Student: The target is probable cystatin-15 from Bovinae: MFWKLPLLLGLLALGPHVCSWMFEDIGKTGQEFSMCVEFAIHHFNEHQPDENAYKLLWVRRSQHKKFSLTYLMDLHLGRTICKKHDEDIDNCPLQEGPEGKKVNCTFIVDSRPLYTKFTLLNSTCQQI

The starting nanobody is: EVQLVESGGGLVQAGGSLRLSCVASGIITYYSLLAWYRQPPGNERDWVATILGKSTLYADSVKGRFTVSRDNAKNTLYLQMNSLEPEDTATYYCWDYFRKIWGQGTLVTVSS

The predicted pose of the binder on its target:
Amino acid sequence: MFWKLPLLLGLLALGPHVCSWMFEDIGKTGQEFSMCVEFAIHHFNEHQPDENAYKLLWVRRSQHKKFSLTYLMDLHLGRTICKKHDEDIDNCPLQEGPEGKKVNCTFIVDSRPLYTKFTLLNSTCQQI
Amino acid sequence: EVQLVESGGGLVQAGGSLRLSCVASGIITYYSLLAWYRQPPGNERDWVATILGKSTLYADSVKGRFTVSRDNAKNTLYLQMNSLEPEDTATYYCWDYFRKIWGQGTLVTVSS
């Protein structure tokens, strides 16, 4: 006597699995993605108590939500010697020595270019 | 109170070029999020271009012809318009996203 167990489909555990399927990898150099990265770094610098600016060292991960202009980015940021409202952070040297802090951040940014609107949906940072 | 003032509009023939300026009475920084919009006669205001840091975005209709830039020392946003077409005829406005302010506009007319 054999009963057929239906294939136990992981359908009830779709939450994290569905989120993984909703994002796909993208290139790091697209203009919309790049502007979202700049927006996220600005938000980080504005809300960080450190008066020195942090700048992008590299993009660790770049993704977008399927069928949308929502971007996920993992960024490696480094502390510079410049203050966070100086004009040219990108050309600012990194702080050397023990004060040269590094941070890994995950940001999710929604982009509405037609309305010049950017929204930071999620931000999680960890000092390294 | 910060104000934005556009200039450089005028009449130009198709295929010509024009450079618009938008001067802010307040400080423009690397993190200013600035945009150009245009309103064709009898139509809604349309997005043209955005600049933030080193990143720029363009509407498909102007890609390759228009260039947005800024000079923070002069508190000025620019729009270089090349290969102008009659469809580019509009009042052009600058927009400061974080301050939520518009300029008063400058009229561009492109004749055939």
């Amino acid at each position: 006597m054999f009963w057929k167990l239906p294939l136990l489909l992981g359908l009830l555990a779709l939450g994290p699995h569905v989120c993984s399927w909703m994002f796909e990898d993208i290139g790091k150099t697209g203009q919309e993605f790049s502007m979202c990265v700049e927006f996220a770094i600005h938000h980080f610098n504005e809300h960080q108590p450190d008066e020195n600016a942090y700048k992008l060292l590299w993009v660790r991960r770049s993704q977008h939500k399927k069928f949308s202009l929502t971007y996920l980015m993992d960024l490696h940021l480094g502390r510079t010697i410049c203050k966070k409202h100086d004009e040219d952070i990108d050309n600012c040297p990194l702080q050397e020595g023990p004060e040269g802090k590094k941070v890994n951040c995950t940001f999710i940014v929604d982009s509405r270019p037609l309305y010049t609107k950017f929204t930071l949906l999620n931000s999680t940072c960890q000092q390294i | 109170e910060v104000q934005l003032v556009e200039s450089g509009g005028g009449l130009v023939q198709a295929g010509g070029s024009l450079r618009l300026s938008c001067v802010a009475s307040g400080i423009i920084t690397y993190y200013s999020l600035l945009a150009w919009y245009r309103q064709p006669p009898g139509n809604e205001r349309d997005w043209v271009a955005t600049i933030l840091g080193k990143s720029t975005l363009y509407a498909d209709s102007v890609k390759g012809r228009f260039t947005v830039s800024r000079d923070n020392a002069k508190n000025t946003l620019y729009l270089q318009m090349n290969s102008l077409e009659p469809e580019d005829t509009a009042t052009y406005y600058c927009w400061d996203y974080f301050r939520k302010i518009w300029g008063q506009g400058t009229l561009v007319t492109v004749s055939s």

All structures and binding outcomes here are computer predictions, not measurements.

What is the net effect of the binder replacements T29N, S55R and L57A?

Tutor: A large predicted loss in binding. L57 lies against target Q31, E32, M35 and P113, whereas alanine reaches only Q31. R55 loses serine's hydrogen bond to the target's S34 backbone, and N29 contributes little contact. The lost packing may matter, but the three effects cannot be separated.

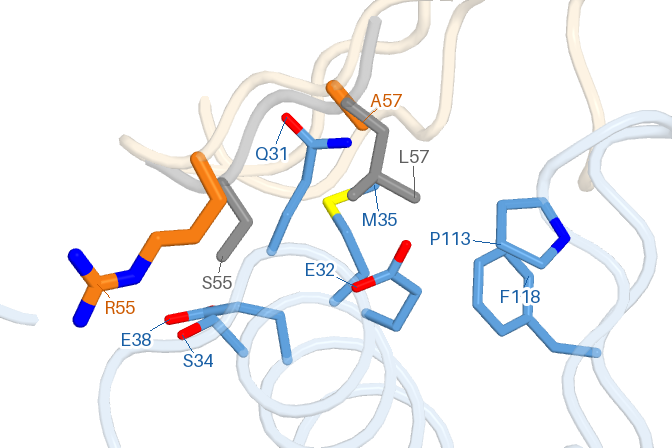
L57A and S55R near target Q31, S34, M35 and P113, with old side chains gray, new ones orange and target residues blue. The close-ups each come from a single predicted structure, whose polar contacts are dashed; the text goes by what most predictions agree on, which may be fewer bonds.

Student: How does S55G alone change engagement with the target?

Tutor: It weakens predicted engagement. Glycine gives up the hydrogen bond to target S34 and only grazes M35, suggesting that this helix needs a side chain against it.

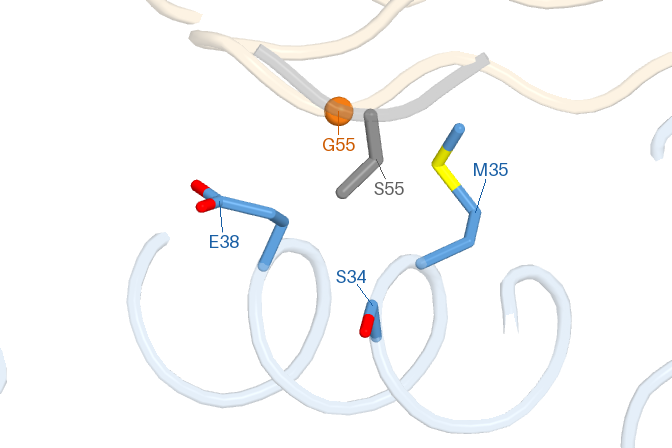
S55G beside target S34, M35 and E38.

Student: Do Y30F, Y31G and W95R tighten or loosen the complex?

Tutor: They loosen the modelled complex. Lacking a hydroxyl, F30 loses hydrogen bonds to target E38 and D90 and rests on E87 and D88 instead. G31 sheds most of tyrosine's contacts, and R95 lets go of target T116. Any of these could contribute.

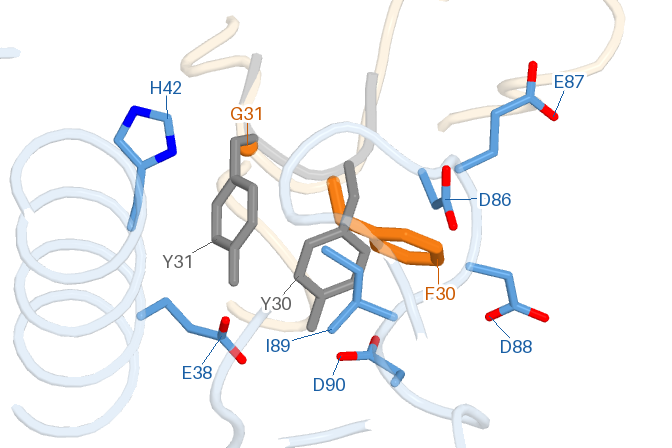
Y30F and Y31G near target E38, H42 and D86 through D90.

Student: Is W95Y a step forward or backward?

Tutor: More like standing still, by prediction. Either aromatic ring at this CDR3 position rests on target T116. The binder keeps W95.

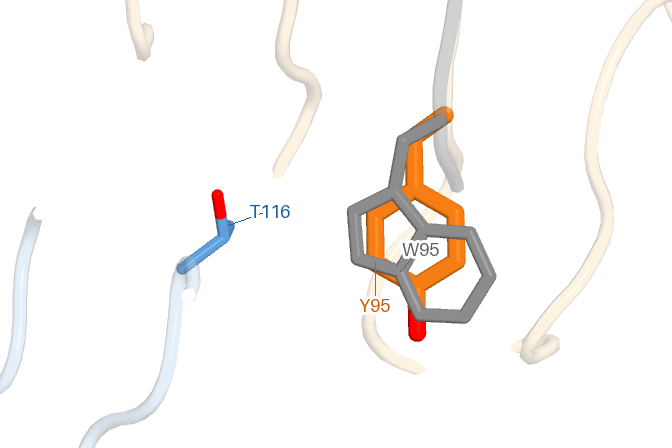
W95Y beside target T116.

Student: How does L33V change affinity?

Tutor: It lowers predicted affinity. In CDR1, leucine sits against target F118, while the shorter valine scarcely reaches it, probably weakening a hydrophobic contact.

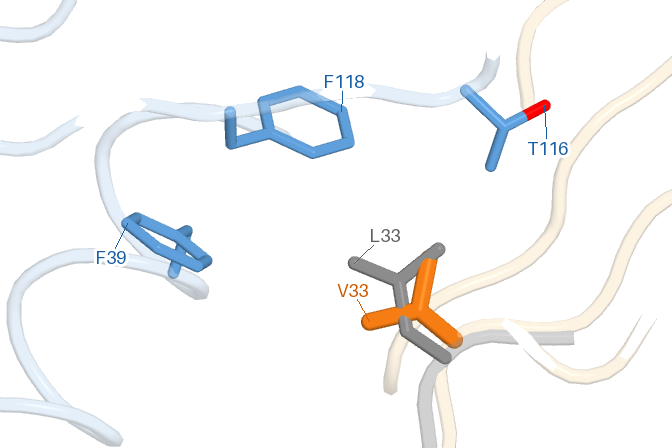
L33V near target F39, T116 and F118.

Student: Which binds more strongly, L57I or the best design so far?

Tutor: Neither; their predictions look equivalent. Isoleucine, similar in size and greasiness, covers the same target residues: Q31, E32, M35 and P113. L57 stays.

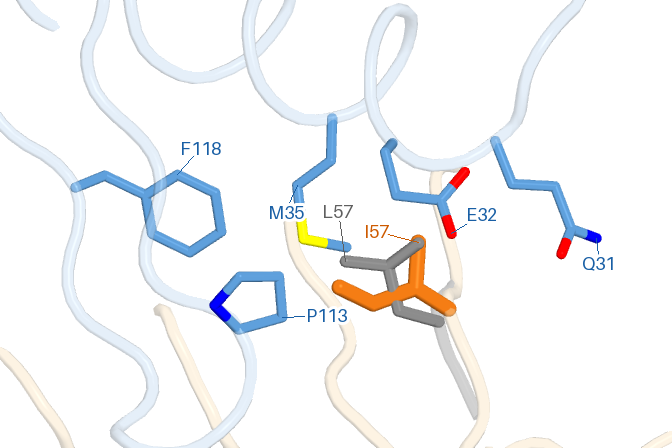
L57I near target Q31, E32, M35 and P113.

Student: What is the net effect of L52H, L57K and Y97D?

Tutor: A large loss in predicted binding. The two leucines originally cover target M35 and its neighbours, while Y97 lies along the strand at T116 to F118. Polar or charged replacements may suit these surfaces poorly, but the variant cannot be placed reliably, so its contacts are unknown.

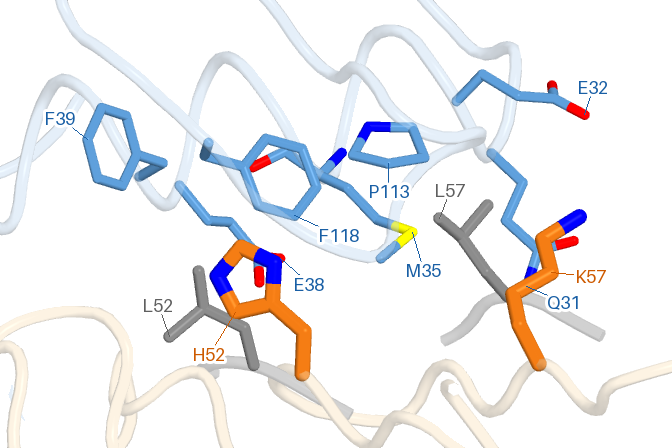
L52H and L57K near target M35, E38, F39 and P113.

Student: How do L52T, K54V and L57I change engagement?

Tutor: Predicted engagement weakens sharply, again without a trustworthy binding position. Since L57I is tolerated alone, suspicion falls on shrinking L52, which covers target M35, E38 and F39, or on removing K54's positive charge beside target D90.

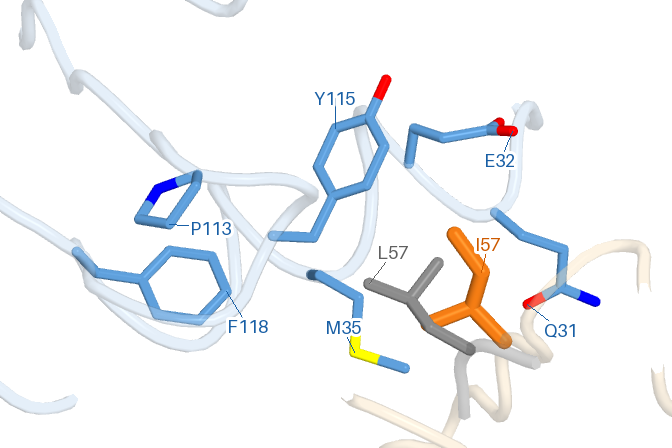
L57I near target Q31, M35, P113 and Y115.

Student: Do Y31F, T50N and L52Y tighten or loosen the complex?

Tutor: Neither; modelled binding is about unchanged. Y52 retains leucine's contacts and adds a hydrogen bond to target H42. F31 trades a hydrogen bond to target N45 for packing, and N50 still meets target M35. Losses elsewhere may offset the gains, and none of these replacements is kept.

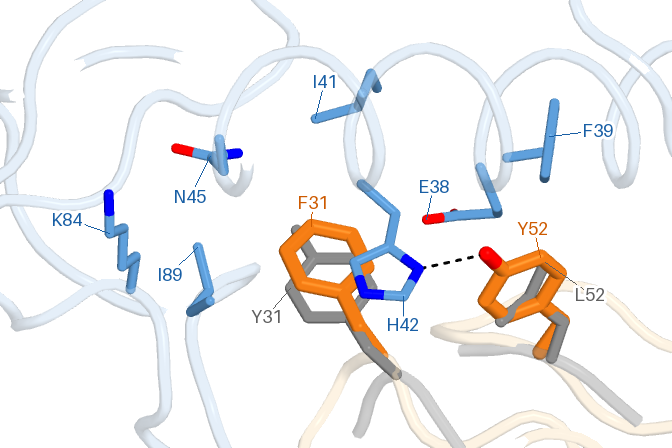
Y31F and L52Y near target F39, H42, N45 and I89.

Student: Which way do Y31F, L33M and T56I move the binder?

Tutor: Predicted binding stands roughly still. F31 stays against target H42 and I89, flexible M33 preserves the contact with target F118, and position 56 remains peripheral. The starting design is still the best so far.

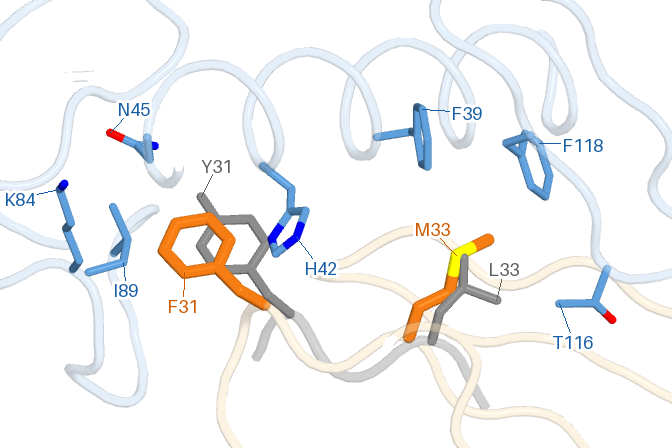
Y31F and L33M near target H42, I89 and F118.

Student: How does T50I change affinity?

Tutor: It lowers expected affinity. Isoleucine reaches beyond target M35 to P113 and T116, but binder A35 loses T116, and binder Y37 loses its hydrogen bond to target L114. That bond also disappears in the previous two variants without penalty, so crowding near T116 may explain more.

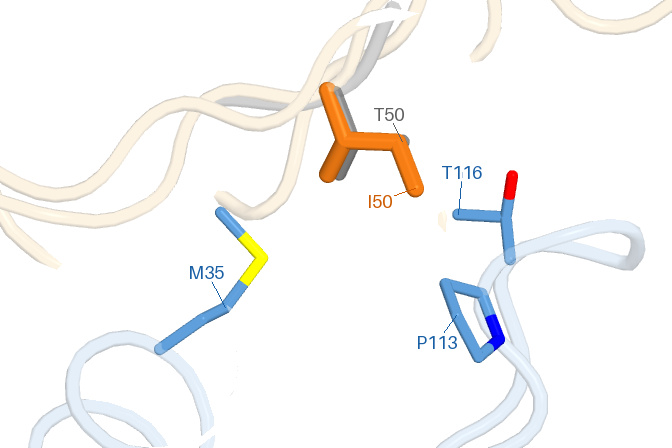
T50I beside target M35, P113 and T116.

Student: How does S55A rank against the best design so far?

Tutor: The variant is predicted to bind more strongly, and A55 is carried forward. Alanine gives up the hydrogen bond to target S34 but nestles against S34 and M35. Given glycine's result, a small nonpolar group seems to suit this helix better than either a hydroxyl or a gap.

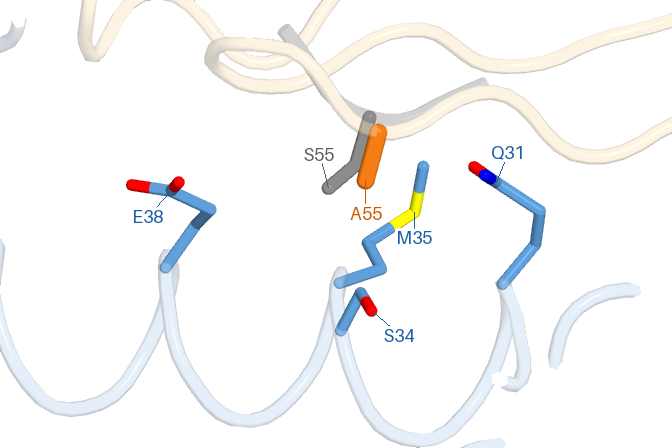
S55A near target Q31, S34, M35 and E38.

Student: What is the net effect of adding T29N, Y30K and Y97K?

Tutor: A predicted gain, so all three are kept. K30 exchanges tyrosine's hydrogen bond to target E38 for a salt bridge with D90, plausibly suiting this acidic region. N29 only brushes target E87. K97 holds target T116 but loses K117 and F118. No single replacement can take the credit.

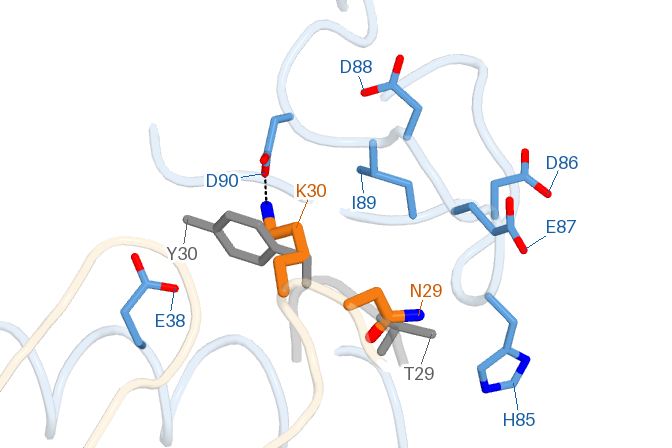
Y30K and T29N near target E38, E87 and D90.

Student: How does L33W change engagement?

Tutor: It greatly weakens predicted engagement. Tryptophan adds target F39 and K117 to leucine's contacts, but binder F98 loses F39 and binder A35 loses target T116. The bulky ring probably displaces its neighbours. With valine worse and methionine tolerated in combination, position 33 seems to need a medium-sized side chain.

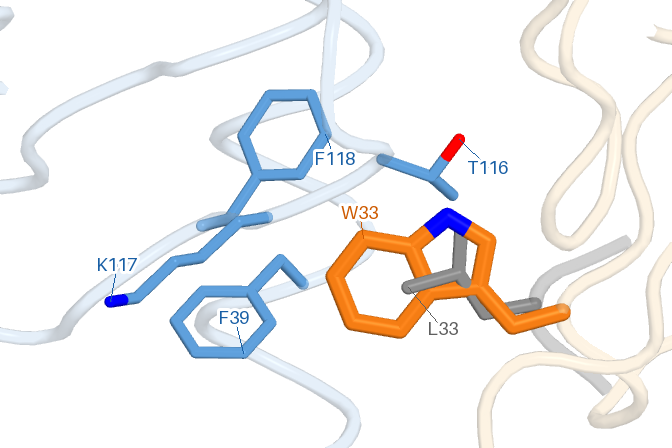
L33W beside target F39, T116, K117 and F118.

Student: Do Y31F, A35T and I51F tighten or loosen the complex?

Tutor: They loosen the modelled complex considerably. The replaced positions keep similar contacts, but framework Y37 loses its hydrogen bonds to the backbone of target L114 and T116. Y31F appears in tolerated variants, so added bulk at 35, against T116, or at 51, which hardly meets the target, is the likelier cause.

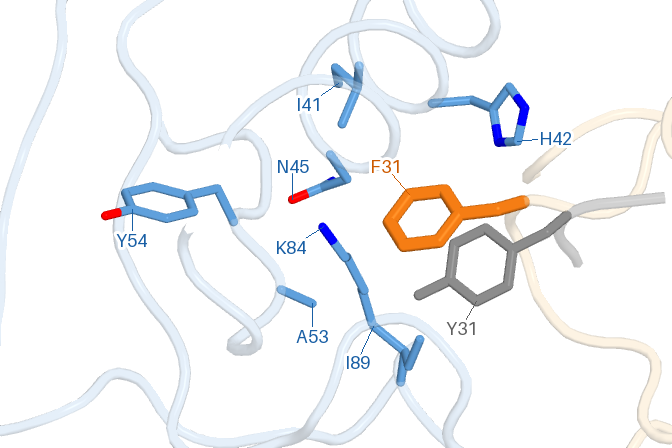
Y31F near target I41, H42, N45 and I89.

Student: Is K97T a step forward or backward?

Tutor: Backward; predicted binding worsens. Lysine's long chain lies against target T116, whereas threonine seems too short to maintain that packing.

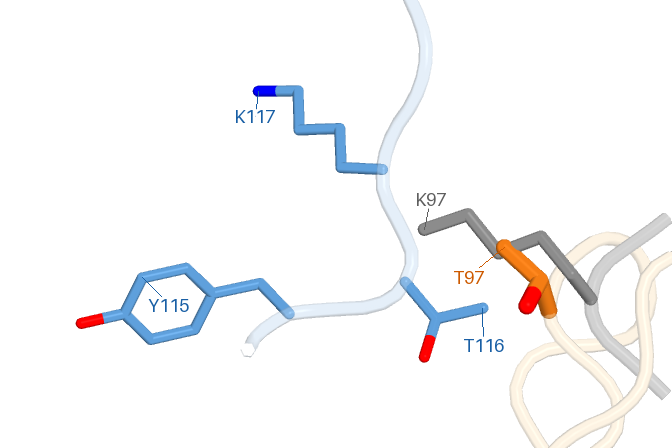
K97T beside target Y115, T116 and K117.

Student: How does Y31D change affinity?

Tutor: It raises predicted affinity, and D31 is kept. Tyrosine's packing against target I89 gives way to a hydrogen bond with H42, while binder K30 now bonds to the target's K84 backbone and rests on E87. These gains apparently outweigh any repulsion from nearby target E46.

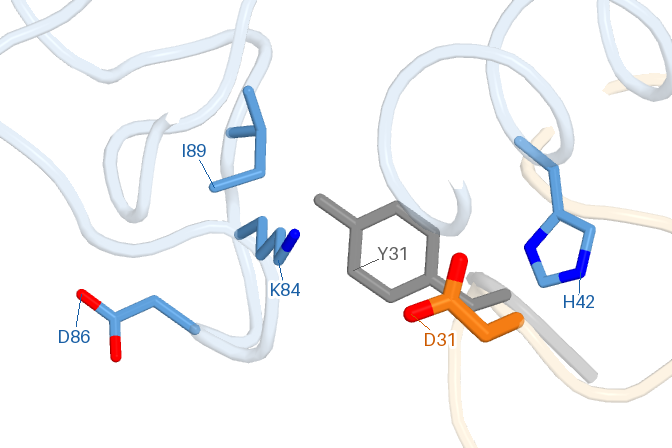
Y31D near target H42, K84, D86 and I89.

Student: Which binds more strongly, K54A or the best design so far?

Tutor: The best design so far, by prediction. K54 in CDR2 forms a salt bridge with target D90. Alanine has neither the charge nor the reach, which likely explains the loss.

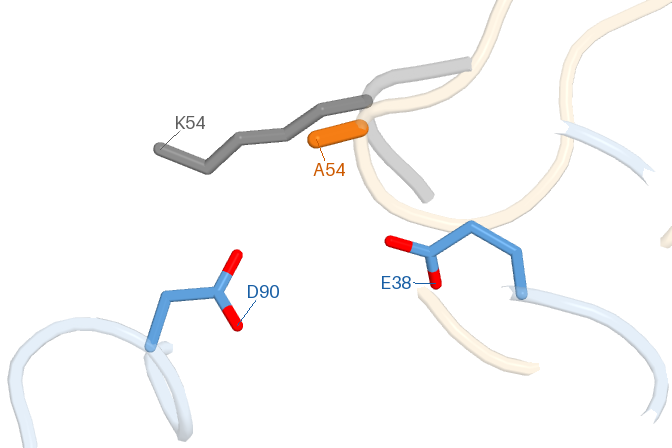
K54A beside target E38 and D90.

Student: What is the net effect of K30E, D31L and L52V?

Tutor: A large predicted loss, with no dependable arrangement of the complex. Judging only from the earlier contacts, E30 would face an acidic target loop, L31 could not hydrogen-bond to target H42, and V52 would cover less of the helix.

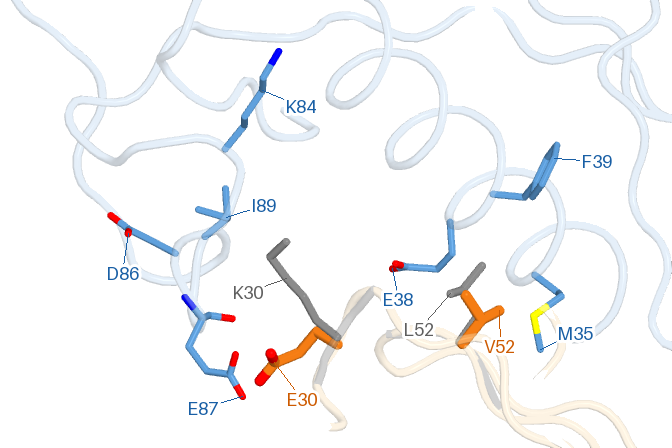
L52V and K30E, overlaid on the earlier design's pose, near target M35, F39, D86 and E87.

Student: Which design is best overall?

Tutor: The one carrying T29N, Y30K, Y31D, S55A and Y97K, predicted to bind far better than the start, with a confidently modelled interface: EVQLVESGGGLVQAGGSLRLSCVASGIINKDSLLAWYRQPPGNERDWVATILGKATLYADSVKGRFTVSRDNAKNTLYLQMNSLEPEDTATYYCWDKFRKIWGQGTLVTVSS

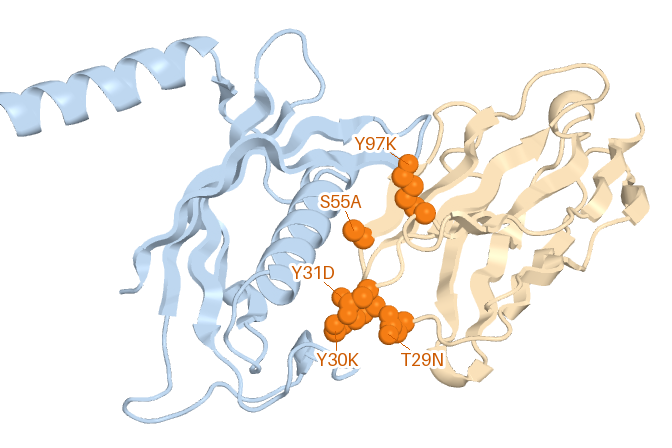
The whole final complex, with the target pale blue, the binder pale orange and side chains that differ from the start as orange spheres.

Student: What does this target want from a binder?

Tutor: The predictions favor hydrophobic cover around target M35: leucine at binder position 52, leucine or isoleucine at 57, and a small alanine at 55. Along target P113 to F118, they favor a medium-sized hydrophobic residue at 33, a long side chain at 97, and undisturbed framework contacts from W47 and Y37.

They also favor lysines at 30 and 54 beside the target's acidic loop around E87 and D90, and aspartate at 31 facing target H42, with binder F98 covering F39 and H42.

They argue against shortening 33 or 97, leaving 55 without a side chain, removing the charge at 54, or crowding T116 with tryptophan at 33 or isoleucine at 50. A larger side chain can touch more of this target and still lower predicted binding.